The surface this binder covers is a largely helical face of the target, the villin headpiece domain from Prochlorococcus. Its middle is greasy, built from alanine, leucine, valine and proline with a few aromatic rings, and its rim carries many lysines and arginines. The binder is a minibinder of 68 residues folded as three helices. Helices 2 and 3 do most of the covering, while helix 1 touches only one edge. Structures and binding effects alike came from a structure prediction model, and none was tested in a laboratory.

Target sequence: MRKSLSLFRRVTYSLILFPFALGTLISPSFGKDESKKSPASQEDLVLYEGIGATYICFARKLDIEFQKASVVAAVTYVNVIEGKHDGKIKVAGDRKFTRKELLTAAEAQLVPAAVRYCPDEVPDKVKKQVKKYLKKVKEASKKK

Starting binder sequence: TIEELIEELEEIVEEIEEEIDDDDISKSLLDAAKILLFIAREEADDDPELAKSLLKFAIAFLFSIRFN

Folding the sequences together gives this model.
């Protein structure tokens, strides 16, 4: 189990290591009083999928590497959840998700969405990985 | 327990998959939920708090699916 951590770390690092630290957190508040932020609704998650997956598709048309495009989209998704919704999802109640949890969910939503929205823009290796994960879930639930 | 919740969600996923509309948004939300269930199962022993959080997120994706 610990010997396979380097494989998991490589995949995770590839998706997270390009974060950025936008450097120095320039707050976009502009003097707004946003002391009350509501958790992200189901409609918000649908909207954020559309924005993120569409970004990936167009970034790919501009020859941005898929991993870079997906990281930018995932980080943007996470930043909106953290900034506008205080890291909270309405269905999950008052729980504030960590950035790791949000990034994991963002990748799980946006990468498969890109495969559906613009399959020609997604590398074959990524499409195979998505299909492999979905097949593993089906096999685990069937419990043959 | 985490395993029991995963099994219940997998049954719900199967029911949703039979009735889901053939549109990309609904199917991608279902895919996202399936992937989070798989990751939660892999993490359940090593990081159960992460697994629980991912299951809550999977539920949020499932509730975001719309039916006609």
């Amino acid at each position: 189990m610990r010997k396979s951590l380097s494989l998991f770390r490589r995949v995770t690092y590839s998706l997270i290591l390009f974060p950025f630290a936008l450097g120095t957190l320039i707050s976009p508040s502009f003097g707004k009083d946003e002391s009350k932020k509501s958790p992200a609704s189901q409609e918000d998650l649908v909207l954020y999928e559309g924005i993120g997956a569409t970004y990936i598709c167009f970034a790919r048309k501009l020859d941005i590497e898929f991993q870079k495009a997906s990281v930018v989209a995932a980080v943007t998704y996470v930043n909106v959840i953290e900034g506008k919704h205080d890291g909270k999802i309405k269905v999950a109640g008052d729980r504030k998700f960590t950035r790791k949890e949000l990034l994991t969910a963002a990748e799980a939503q946006l990468v498969p969405a890109a495969v559906r929205y613009c399959p020609d823009e997604v590398p074959d290796k990524v499409k195979k990985q998505v299909k492999k994960y979905l097949k593993k879930v089906k096999e685990a639930s069937k419990k043959k | 327990t985490i395993e029991e919740l995963i099994e219940e969600l997998e049954e719900i996923v199967e029911e949703i998959e039979e009735e889901i509309d053939d549109d990309d948004i609904s199917k991608s939300l279902l895919d996202a939920a399936k992937i989070l269930l798989f990751i939660a199962r892999e993490e359940a022993d090593d990081d159960p708090e992460l697994a629980k959080s991912l299951l809550k997120f999977a539920i949020a994706f499932l509730f975001s699916i719309r039916f006609n």

The starting binder was the first template, and the first variant carried four mutations: D24I, F38A, F63N and R66L. On helix 2, D24 lay against the target's R116 and Y117, and F38 covered its Y133, K136 and V137. On helix 3, F63 touched the target's V91, while R66 had no steady partner. The variant was predicted to bind better than the start and became the template. I24 kept both of D24's neighbors, A38 kept Y133 and K136 but gave up V137, N63 turned to the target's Q42, and L66 still touched nothing. A polar asparagine probably suits polar Q42, but the four changes can't be separated.

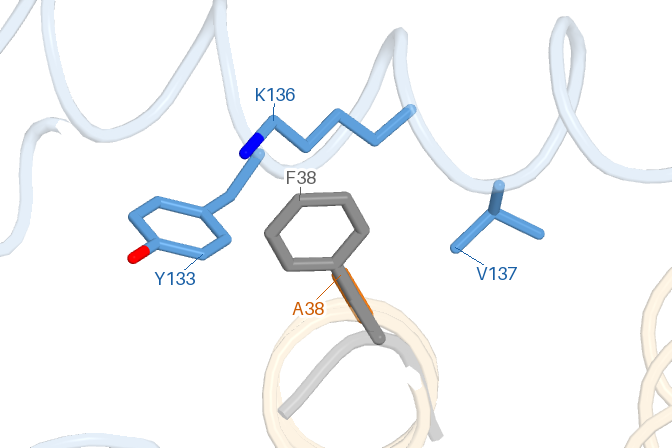
Close-up of F38A, with the old side chain in gray, the new one in orange, and the target's Y133, K136 and V137 in blue. In every panel, a dashed line is a polar contact in that particular model; the discussion ignores those that don't recur across predictions.

Next came I24M and I35W, both on helix 2. I24 rested on the target's R116 and Y117, and I35 sat in the greasy middle against A108, P112, Y133 and L134. This variant ranked lower than the template, which stayed in place. M24 held the same two neighbors. W35 spread onto the target's E107, V111 and V130 but lost L134, and nearby the binder's D31 let go of R116 and its E42 lost a hydrogen bond to Y133. The bulk of tryptophan may have cost more around it than it gained.

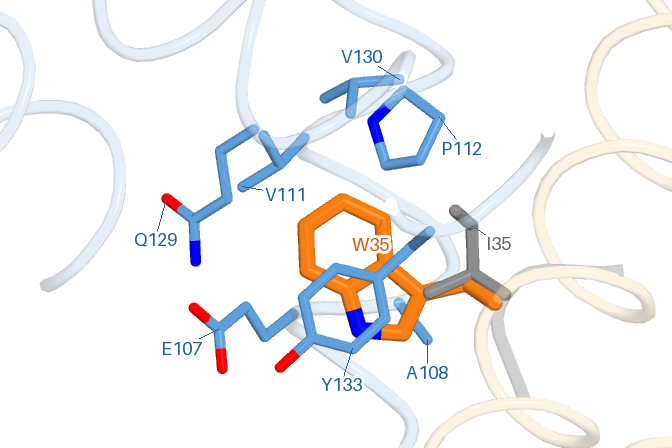
Close-up of I35W with the target's E107, A108, V111, P112, Q129, V130 and Y133.

The following variant combined L36M on helix 2 with L50V on helix 3. L36 lay against the target's A108, and L50 against its E101. The complex was predicted to be strongly destabilized, and the template was kept. The model could not settle on a reliable arrangement, so there are no new contacts to read, and the old ones do not explain why two such modest swaps should cost so much.

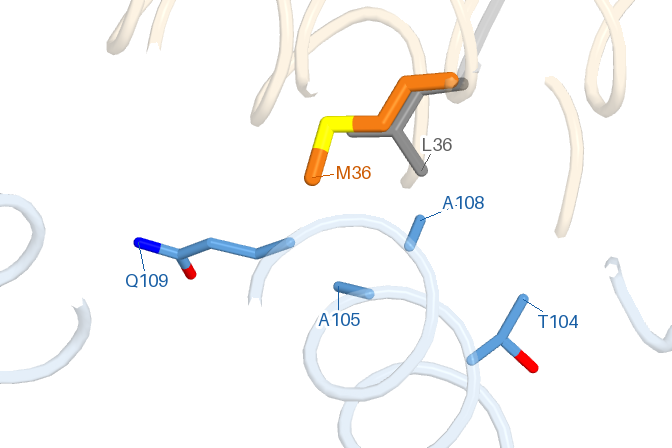
Close-up of L36M with the target's T104, A105, A108 and Q109.

Four mutations were then made together: K34E, E42D, E49R and F57K. K34 covered the target's L134 and V137. E42 paired with the target's K136 and hydrogen-bonded to Y133, and the binder's E49 only grazed the target's R95 and E101. F57, on helix 3, filled a pocket formed by the target's I89, F97, L102 and A105. The variant scored far below the template, which was retained, and its placement was too uncertain to yield contacts. One plausible reason is that F57K put a charge into a greasy pocket, though any of the four could have contributed.

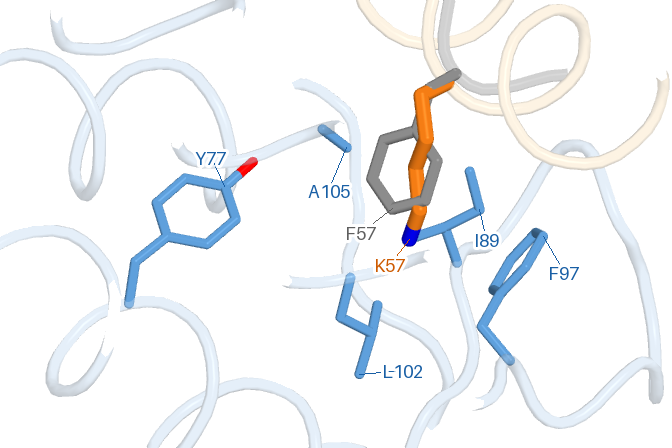
Close-up of F57K, with the variant laid onto the earlier design's pose and the target's Y77, I89, F97, L102 and A105 shown.

E7P and A60Y were tried as a pair. E7, on helix 1, had no steady contact with the target, while A60, on helix 3, sat against its V91. The result was predicted to bind much worse, and the template did not change. Again the model gave no trustworthy pose. Proline tends to break helices, so E7P may have disturbed helix 1, but the bulk added at position 60 could equally be to blame.

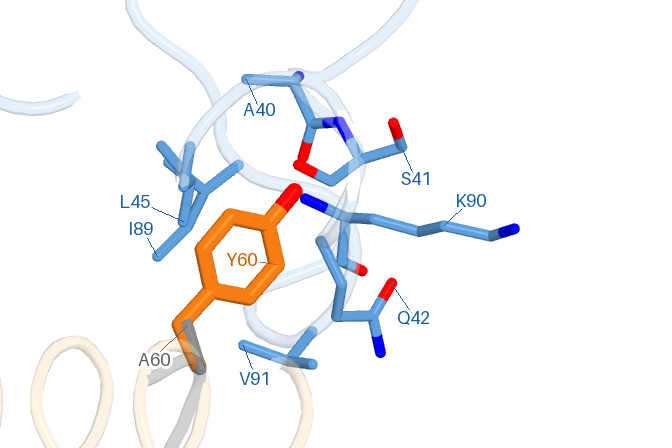
Close-up of A60Y, with the variant laid onto the earlier design's pose and the target's A40, S41, Q42, L45, I89, K90 and V91 shown.

Another variant changed position 7 differently, with E7N, and added L36F. As before, E7 touched nothing steadily and L36 lay against the target's A108. It ranked far lower than the template, which remained. No dependable interface was predicted. Phenylalanine may simply be too large for the space beside A108, although E7N was not tested separately.

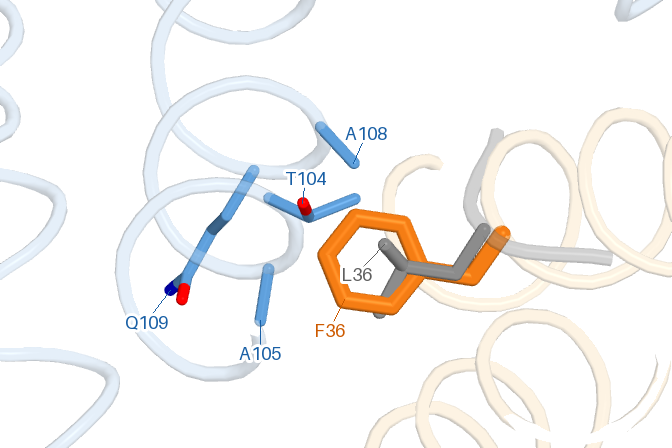
Close-up of L36F with the target's T104, A105, A108 and Q109.

R41M, D47G, F57M and F61W followed as a set. R41 brushed the target's A140, and D47, in the loop between helices 2 and 3, formed a salt bridge with its K100. F57 occupied the pocket described above, and F61 rested on the target's L45 and Q109. The set was predicted to destabilize the complex severely, so the template stayed. The model was unsure of the whole arrangement. Glycine has no side chain with which to pair with K100, which may be part of the loss, but the set does not isolate it.

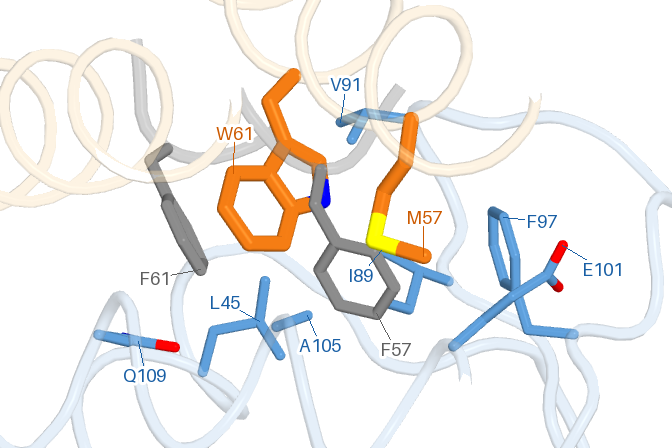
Close-up of F57M and F61W with the target's L45, I89, V91, F97, E101, A105 and Q109.

I35Y and L36Q changed two neighbors on helix 2. I35 lay against the target's A108, P112, Y133 and L134, and L36 against its A108. The pair was predicted to stabilize the complex, and this variant became the template. Y35 kept all of I35's contacts and added V130. Q36 stayed on A108 and gained a hydrogen bond to the backbone of the target's A105, a likely source of the improvement because leucine cannot make one. Helix 1 also drew closer to the target's V137 and S141, while the binder's S28, L29 and D31 each lost a contact.

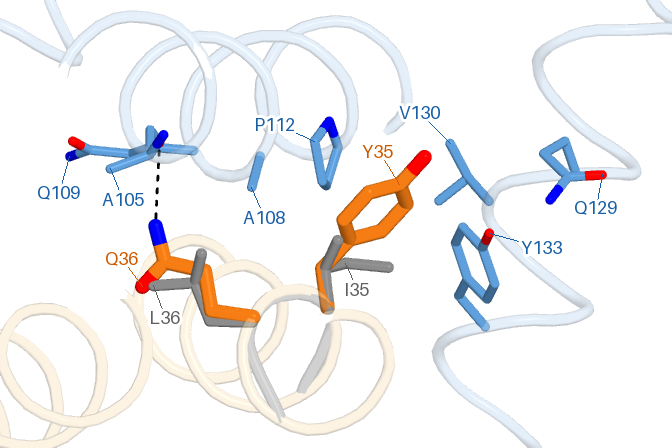
Close-up of I35Y and L36Q, with the old binder laid onto the new pose and the target's A105, A108, Q109, P112, Q129, V130 and Y133 shown.

On this new template, A32N, F57W, I59L and S64W were introduced together. A32 touched the target's Q109, I59 its V91 and S64 its Q42. F57 now reached the target's L45 as well as I89, F97, L102 and A105. The variant scored far below the template, which was kept, and no reliable pose emerged. Tryptophan is larger than phenylalanine and may have overfilled the pocket at position 57, but three other changes came with it.

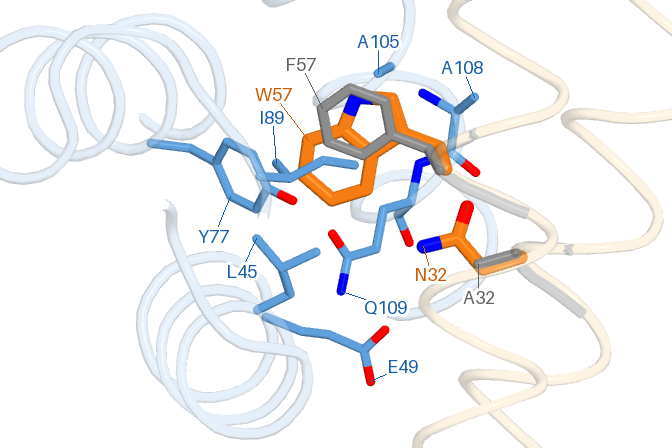
Close-up of F57W and A32N, with the variant laid onto the earlier design's pose and the target's L45, E49, Y77, I89, A105, A108 and Q109 shown.

A single mutation, F67D, came next, near the end of helix 3. F67 lay against the target's R10 and S14. The variant ranked higher than the template and replaced it. D67 made no steady contact, and two nearby touches disappeared, K56 with the target's F97 and L66 with its Y13. Because the mutation stood alone, the predicted gain belongs to it, but contacts that were only lost do not explain it.

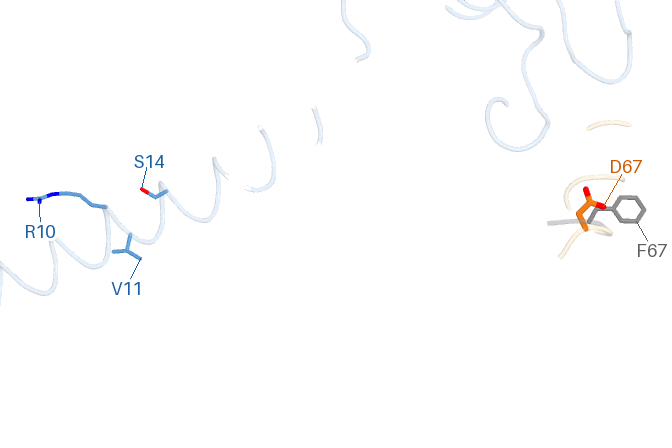
Close-up of F67D with the target's R10, V11 and S14.

K27R and F57Y were then combined. K27 lay along the target's R116 despite their like charges, and F57 filled its usual pocket. The pair was predicted to bind worse, and the template held. The contacts at both positions were unchanged: R27 still met R116, and Y57 still met L45, I89, F97, L102 and A105. Tyrosine's hydroxyl may be unwelcome in so greasy a pocket, though K27R could share the blame.

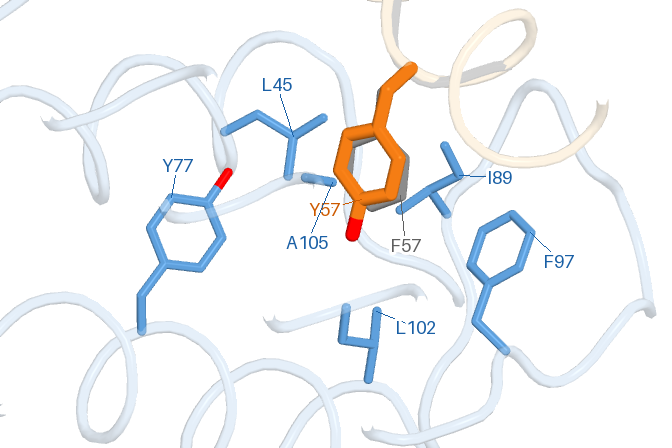
Close-up of F57Y with the target's L45, Y77, I89, F97, L102 and A105.

The next pair, K27A and K34Y, also lay on helix 2. K27 touched the target's R116, and K34 ran along its L134 and V137. This variant was predicted to bind far worse than the template, which was not replaced, and the model offered no pose firm enough to interpret. A rigid tyrosine ring may not fit where a flexible lysine chain had lain, but the effect of K27A cannot be ruled out.

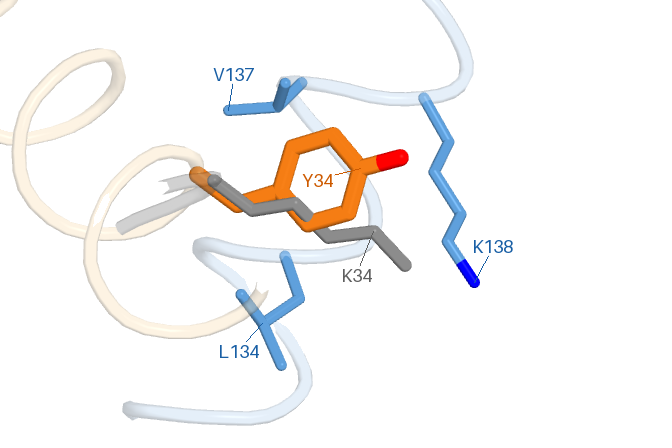
Close-up of K34Y with the target's L134, V137 and K138.

R41E and S53T were tested together. R41 skimmed the target's A140. S53, on helix 3, hydrogen-bonded to the target's R95 and E101 and also rested on F97. The complex was predicted to be greatly destabilized, and the template was retained. E41 did form a salt bridge with the target's K136, but T53 kept only the hydrogen bond to E101. The whole binder shifted, with Y35 moving toward the target's E107 and V111 while I24 left R116 and Y117. The extra methyl of threonine may have crowded this spot, although the shift cannot be pinned on either mutation.

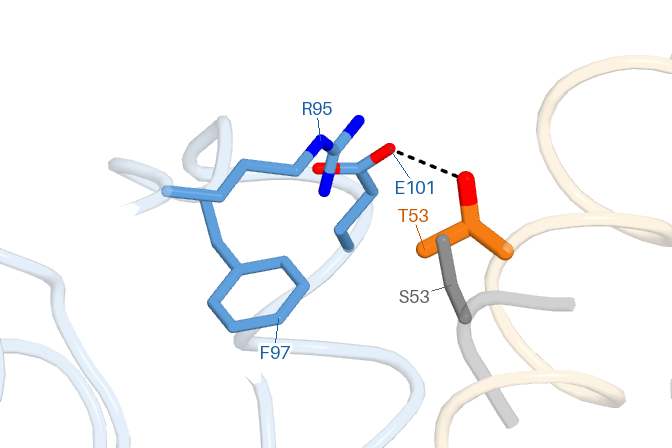
Close-up of S53T with the target's R95, F97 and E101.

I12E and E14V moved the changes to helix 1. I12 had no steady contact, while E14 hydrogen-bonded to the target's S141. The variant was predicted to bind better than the template and took its place. E12 also touched nothing, V14 only skimmed S141, and L37 on helix 2 gained the target's V137. With a hydrogen bond lost and so little added, the contacts do not account for the improvement.

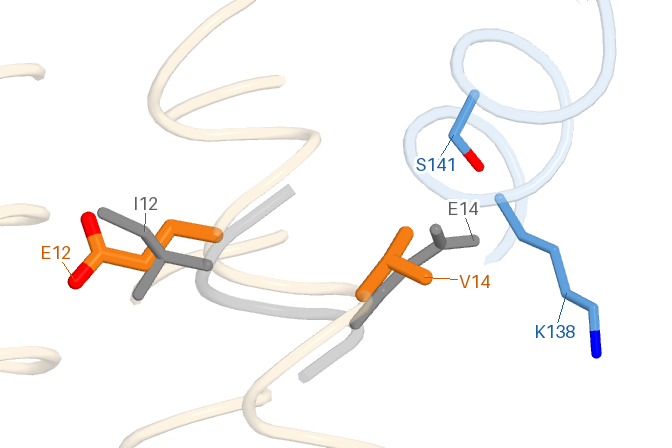
Close-up of E14V and I12E with the target's K138 and S141.

A32S and K34M returned to helix 2, where A32 lay against the target's Q109 and K34 against its L134 and V137. The variant scored level with the template, which therefore stayed. S32 gained hydrogen bonds to the target's E49 and to the backbone of Q109, and M34 kept its two neighbors and added K138. Elsewhere V13, Y35 and A38 each lost a contact, so gains and losses may have cancelled out.

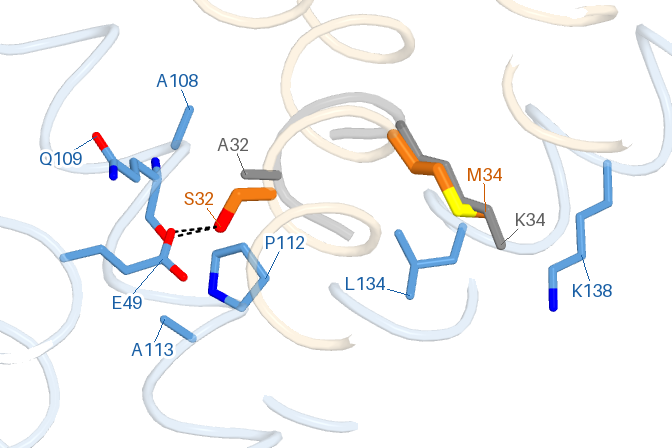
Close-up of A32S and K34M with the target's E49, A108, Q109, P112, A113, L134 and K138.

L29T and L50M were paired next. L29 covered the target's V46, and L50 lay on its E101 and T104. The pair ranked lower, leaving the template as it was. T29 made only slight contact with V46 and the target's E49. M50 reached K100 as well as E101 and T104, but the salt bridge between D47 and K100 was lost. Smaller, more polar threonine probably covers V46 less well, though L50M may also have contributed.

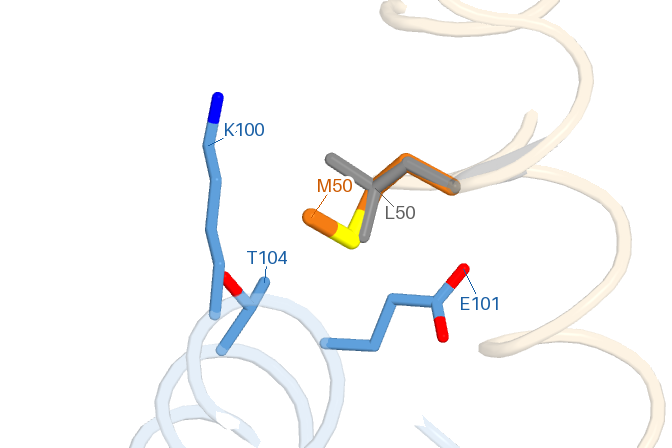
Close-up of L50M, with the old binder laid onto the new pose and the target's K100, E101 and T104 shown.

Four mutations, K27W, R41Q, D47Y and K56V, were then made at once. K27 touched the target's R116, R41 grazed A140, D47 paired with K100, and K56 lay on A92. The variant was predicted to bind much worse, and the template was kept. W27 still met R116, Q41 touched nothing, and V56 spread over the target's I89, V91, A92 and F97. Y47 scarcely met K100. Losing that charge pairing may have outweighed the new greasy contacts, though the set cannot prove it.

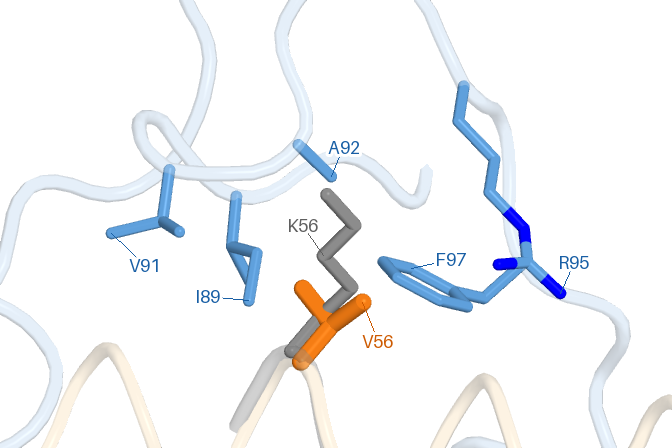
Close-up of K56V with the target's I89, V91, A92, R95 and F97.

L37V and F61L trimmed two side chains. L37, on helix 2, touched the target's V137, and F61, on helix 3, lay against its L45 and Q109. The variant was predicted to stabilize the complex and became the template. V37 lost its contact, whereas L61 kept both of F61's. On helix 1, E10 reached the target's A140 and formed a salt bridge with K144, which may explain the gain, even though E42 gave up its salt bridge with K136.

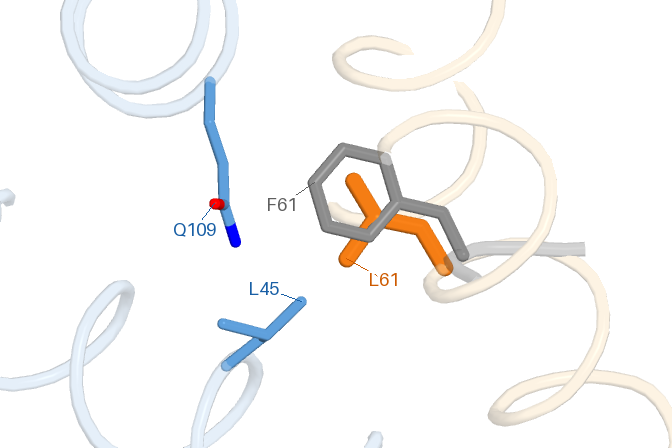
Close-up of F61L with the target's L45 and Q109.

That variant was the best of the run, ranking far above the starting binder, with a confidently predicted interface.

Final binder sequence: TIEELIEELEEEVVEIEEEIDDDIISKSLLDAAKYQVAIAREEADDDPELAKSLLKFAIALLNSILDN

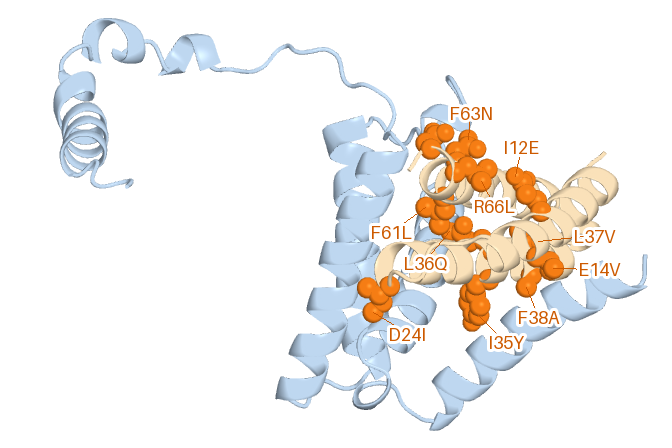
The whole final complex, with the target in pale blue, the binder in pale orange, and the side chains that differ from the start as orange spheres.

Taken together, the predictions favor a binder that fills the target's greasy middle with side chains of the right size and meets its basic rim with acids. F57 is the clearest anchor: lysine, methionine, tryptophan and tyrosine there all appeared in variants that ranked lower, though always alongside other mutations. At position 35, tyrosine was favored, while tryptophan came with a loss. At position 36, beside A108 and the backbone of A105, glutamine was favored over leucine, and methionine and phenylalanine appeared only in failures. Leucine at position 61 did the work of phenylalanine with less bulk, and L29 and L50 are best left alone.

Around the rim, the predicted salt bridges of E10 with K144, D31 with R116, D47 with K100 and the binder's E49 with R95 are worth keeping, as is S53, which hydrogen-bonds to R95 and E101. Position 34 needs a long, flexible chain, and lysine and methionine looked equally good there. The predictions advise against charge in the F57 pocket, oversized rings in tight places, proline within helix 1, and the loss of D47. Most of these warnings come from mutations made together, so they are best treated as strong hints, not settled rules.